# Side-chain preferences in a minibinder against a DUF1330 protein

The target is a DUF1330 domain-containing protein from Pseudomonadota: MPAYMIFIREEPVKNTEKMEDYSAANQANAEGYATRFGIKPLSVYQFTETLEGKEADGVVLLEFPTIEDARGWYESPEYQAAMADRKMAADYRTILFEGL

The starting design is a minibinder of 93 residues: RRKERQRAENQKIVDALKAVIDTLREAAKKLRKKVEGNDELLRAVDKVLEALDGIWYALFFYGRGGGVDFGEVARQLAALAERIKEINEAADS

The site on the target combines helical residues (T16, E20, S23, N26, Q27, A30, E31 and A34), strand residues (R9, K40, P41, L42, V44 and D57) and loop residues (P12, V13, I39, Y45 and Q46). The binder meets this surface with its first and second helices.

Each step introduces one or more mutations into the parent, the best design so far, and compares the variant with it. All structures and outcomes described here come from computation, and none has been measured in the laboratory.

## The first helix and the middle of the second

The first step is R32N, in the binder's first helix, and predicted binding is much weaker. In the parent, R32 lies against target T16, hydrogen-bonds to it and forms a salt bridge with target E20. The shorter, neutral asparagine keeps no lasting contact. Binder K29 also leaves E20, while binder R25 trades its hydrogen bond to target Q27 for a salt bridge with E20. In this parent, that new pairing apparently cannot make up for what is lost, and R32 stays.

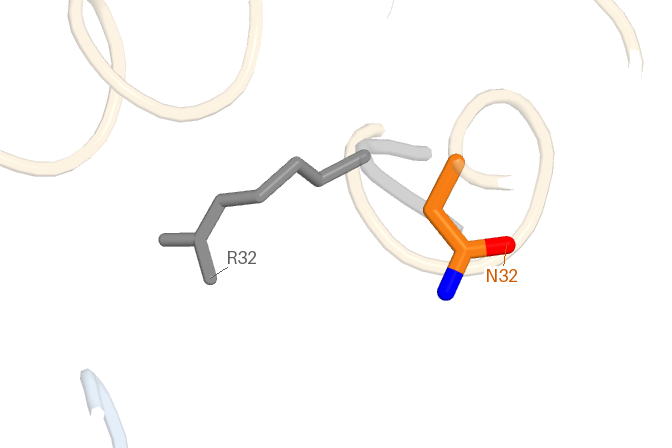
R32N, with the old binder laid onto the new pose and no target residue near enough to draw; close-ups show the old side chain in gray, the new in orange and target residues in blue. In every panel, a dashed line is a polar contact in that particular model; some don't hold up in repeat predictions, and the text doesn't count them.

G54S, in the second helix, leaves predicted binding essentially unchanged. The glycine only grazes target V44 and Q46, whereas the serine hydrogen-bonds to Q46 and to the backbone of V44. A hydroxyl gives up bonds to water when it enters an interface, so the new bonds may simply repay that cost. The parent keeps its glycine.

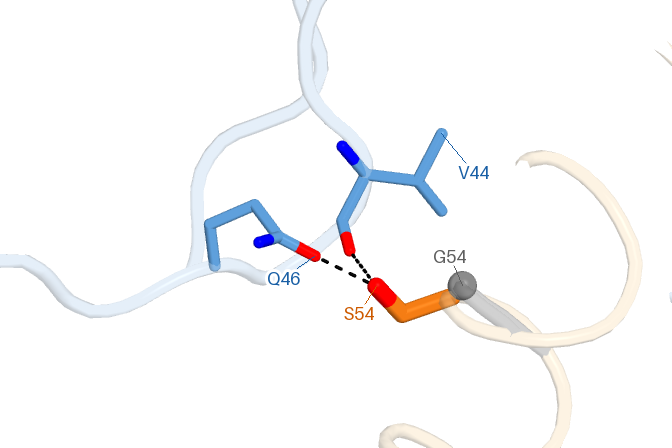
Binder mutation G54S beside target V44 and Q46.

With W56S, the binder is predicted to bind more weakly. The tryptophan reaches from the second helix to cover target Q27 and A30, while the serine offers only a hydrogen bond to Q27. Nearby contacts rearrange, and the losses include that of binder Y57 with target P41 and the salt bridge from binder R64 to target E31. A broad ring probably suits this helical surface better than a small polar group does, and W56 is retained.

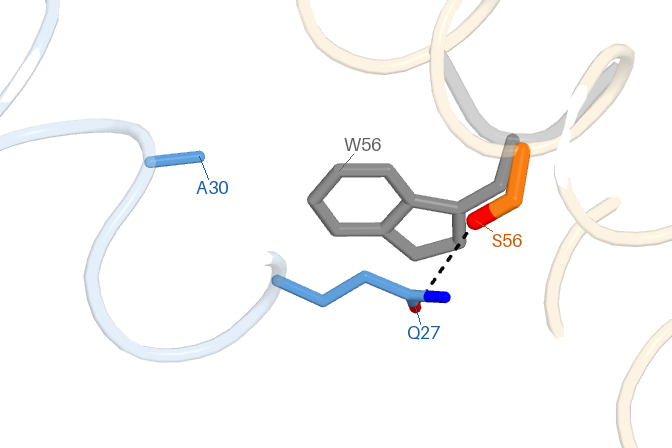
Binder mutation W56S with target Q27 and A30.

The next step combines R32H in the first helix with Y57Q in the second, and predicted binding is far weaker. The histidine keeps none of the arginine's contacts with target T16 and E20. Binder Y57 rests against target Q27, P41 and V44, but the glutamine merely brushes V44, and the binder as a whole shifts its pose. Either loss could matter, and their shares cannot be separated. Neither mutation is carried forward.

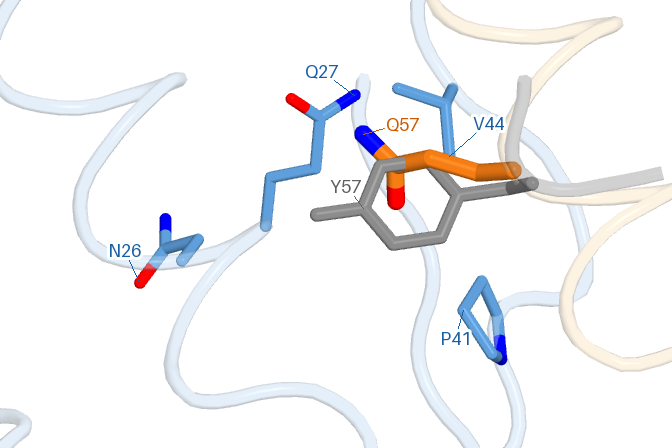
Binder mutation Y57Q among target N26, Q27, P41 and V44.

## The second helix near target R9, P12 and D57

R1S and R43Y together give a design predicted to bind more tightly. Binder position 1 lies in a loop and has no persistent contact with the target as either residue. In the second helix, Y43 preserves the arginine's contact with target P12, and also leans on target D57 and hydrogen-bonds to it. The pairing of a ring with a hydroxyl is a plausible source of the gain, although neither mutation is tested alone. Both pass into the new parent.

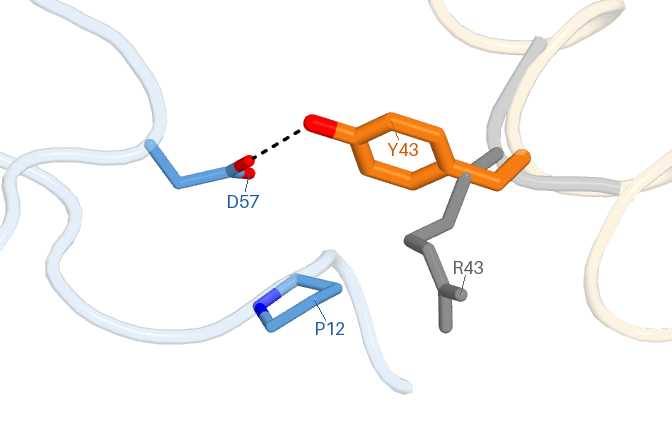
Binder mutation R43Y next to target P12 and D57.

Predicted binding is weaker after K47N, one turn along the same helix. The lysine forms a salt bridge with target D57 and a hydrogen bond to its backbone, though it also sits near the like charge of target R9. Asparagine engages neither residue. In this parent, the attraction to D57 seems to be worth more than relief from R9, and K47 remains.

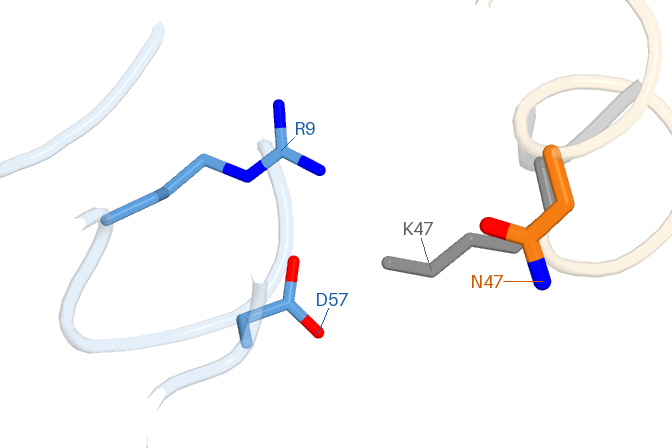
Binder mutation K47N with target R9 and D57.

E50D shortens a side chain on the second helix by one methylene group, and predicted binding becomes much stronger. Both acids form a salt bridge with target R9 and lie against target Y45, and the aspartate even comes close to the like charge of target D57. These local contacts do not explain the gain.

Elsewhere, binder R25 switches from target Q27 to a salt bridge with E20, binder L49 settles against that same glutamate, and binder F61 moves from target K40 to A34. Binder R64 loses its salt bridge with target E31. The shorter acid may let the helices seat differently while keeping the link to R9. This variant becomes the parent.

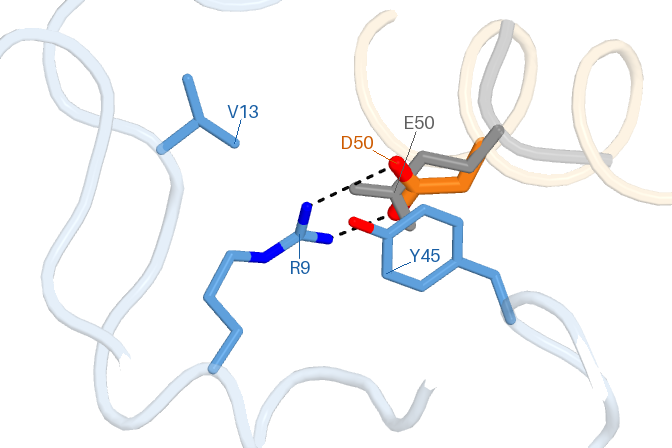
Binder mutation E50D alongside target R9, V13 and Y45.

## Around the target's helical face

G65D, farther along the second helix, makes no appreciable difference to predicted binding. Neither glycine nor aspartate holds a contact with the target, so the added charge has no evident partner. At a distance, binder R25 returns from target E20 to Q27, and binder K29 meets E20. The mutation is not kept.

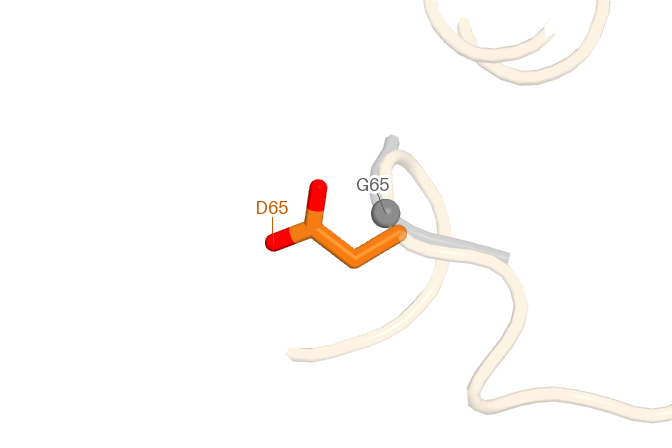
Binder mutation G65D, with no target residue close enough to be shown.

The D53F variant is predicted to bind much more weakly. From the middle of the second helix, D53 hydrogen-bonds to target S23 and Q27. Phenylalanine touches both and extends to target V44 and Y45, but its ring cannot replace those bonds. Binder L49, Y57 and Y62 also lose contact with target E20, Q27 and K40, respectively. The likely reading is that a bulky group covers polar side chains without satisfying them and disturbs the surrounding fit. The aspartate stays.

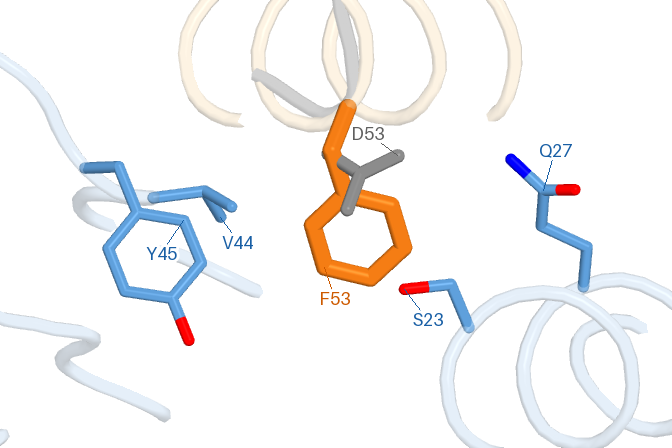
Binder mutation D53F among target S23, Q27, V44 and Y45.

R25K, in the first helix, is predicted to bind about as tightly as the parent. Lysine maintains the salt bridge with target E20 and adds a hydrogen bond to target S23, while binder K29 gains contact with E20. Either long, positive side chain appears adequate opposite this acid, and the parent continues with arginine.

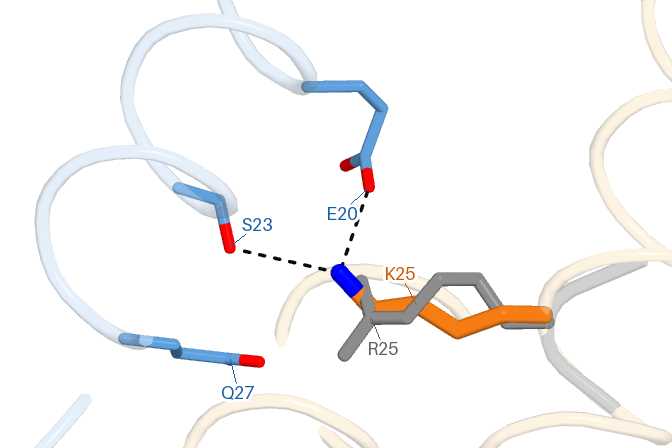
Binder mutation R25K with target E20, S23 and Q27.

When D50Y and W56Y are introduced together in the second helix, predicted binding is far weaker. Binder Y50 lies against target R9, V13 and Y45 but cannot form the aspartate's salt bridge with R9. Binder Y56 still reaches target Q27 but, unlike tryptophan, misses A30. The salt bridge from binder R25 to target E20 and the hydrogen bond from binder D46 to target T16 also disappear. Lost charge pairing and reduced ring coverage may both contribute, but this step isolates neither, and both mutations are dropped.

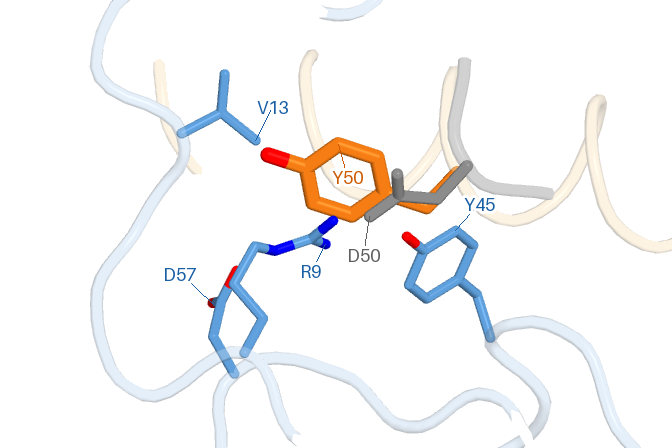
Binder mutation D50Y with target R9, V13, Y45 and D57.

D53H makes predicted binding much weaker. Histidine rests against target S23 without reproducing the aspartate's hydrogen bonds to S23 and Q27. Binder Y57 again parts from target Q27, and binder F61 moves from target A34 and I39 to K40. Since a polar ring and a nonpolar ring both fare poorly, the position probably calls for the compact shape and hydrogen-bonding geometry of aspartate, which is retained.

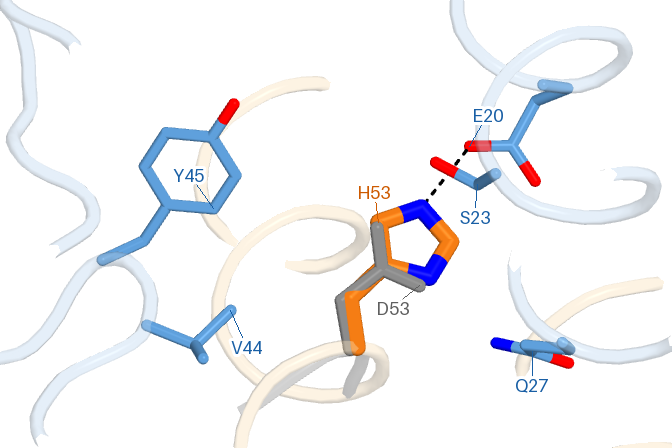
Binder mutation D53H amid target E20, S23, Q27, V44 and Y45.

F60E has little effect on predicted binding. The phenylalanine, on the second helix, lies over target A30 and E31, whereas the glutamate finds no stable partner. This aromatic contact thus appears dispensable, in contrast to that of binder W56 one turn earlier. With no gain from the mutation, the parent keeps F60.

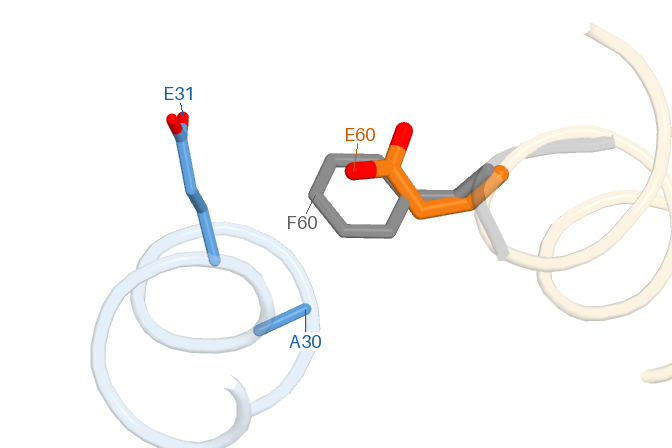
Binder mutation F60E near target A30 and E31.

## Positions facing target T16, E20 and D57

With R32A, in the first helix, the design is predicted to bind more tightly. In the current parent, R32 touches target T16 and hydrogen-bonds to it, but no longer has its original salt bridge with target E20. Alanine only skims T16, and binder K29 gains contact with E20.

The contrast with R32N may reflect the changed background, in which the arginine has less to lose. Alanine also favors a helix more than asparagine or histidine does. Both explanations are inferences, as the contacts alone do not account for the improvement. R32A joins the parent.

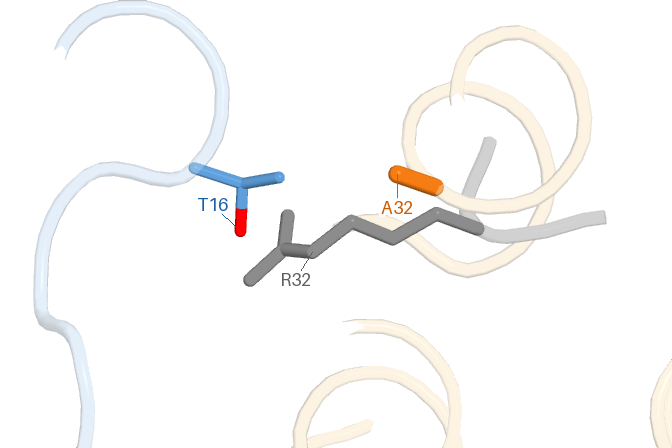
Binder mutation R32A beside target T16.

K47E reverses a charge on the second helix, and predicted binding stays about the same. The lysine's salt bridge and backbone hydrogen bond with target D57 are lost, along with its proximity to target R9, and the glutamate makes no lasting contact. K47N removes the same interactions from an earlier parent and weakens predicted binding, so these contacts cannot explain both results. Their value may depend on neighbors such as binder position 50, which has since changed. K47 is kept.

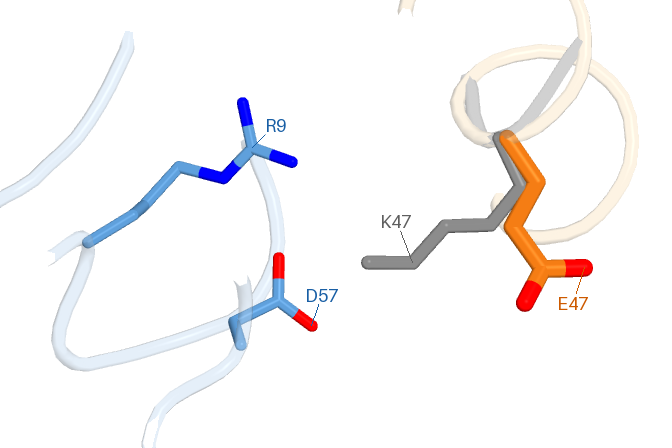
Binder mutation K47E with target R9 and D57.

After K29L, in the first helix, predicted binding is neither clearly stronger nor clearly weaker. Leucine lies against target E20 as lysine does, which suggests that this contact needs no positive charge. Among the accompanying changes, binder K33 gains a salt bridge with target E17 and binder L49 withdraws from E20. The mutation is not adopted.

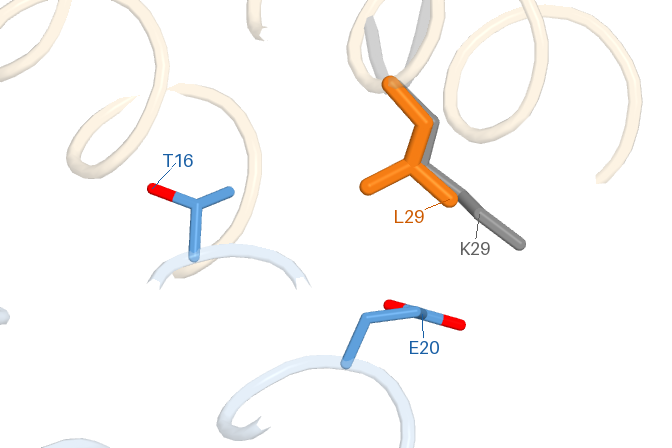
Binder mutation K29L near target T16 and E20.

## The interface as a whole

The best design of the series carries R1S, R32A, R43Y and E50D, and is predicted to bind much more tightly than the starting design. Its interface is modelled with confidence.

Its sequence is: SRKERQRAENQKIVDALKAVIDTLREAAKKLAKKVEGNDELLYAVDKVLDALDGIWYALFFYGRGGGVDFGEVARQLAALAERIKEINEAADS

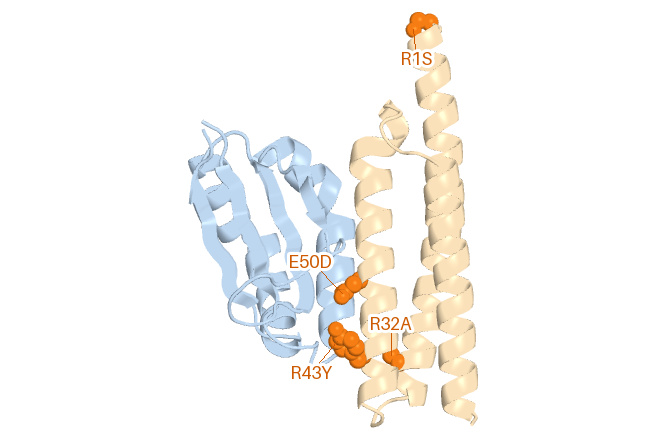
The whole final complex, with the target in pale blue, the binder in pale orange and the side chains that differ from the start as orange spheres.

The predictions favor an interface carried mainly by the binder's second helix, with short acids at its center. Binder D50 pairs with target R9 and is strongly preferred to glutamate, while binder D53 hydrogen-bonds to target S23 and Q27. Aromatic residues flank these acids. A large ring is favored at binder position 56, over target Q27 and A30. Tyrosine appears suitable at binder position 43, against target P12 and D57, and at binder position 57, against target Q27, P41 and V44, although the evidence for both comes from paired mutations.

On the first helix, the predictions accept arginine or lysine at position 25, opposite target E20, and favor alanine at position 32 in a binder that already carries Y43 and D50. Binder positions 29, 54, 60 and 65 tolerate the substitutions tried, without benefit. The choices to avoid, as modelled, are bulky rings at binder position 53, serine at 56, and the combinations D50Y with W56Y and R32H with Y57Q. Asparagine at binder position 32 or 47 is also disfavored, at least in parents that still carry E50.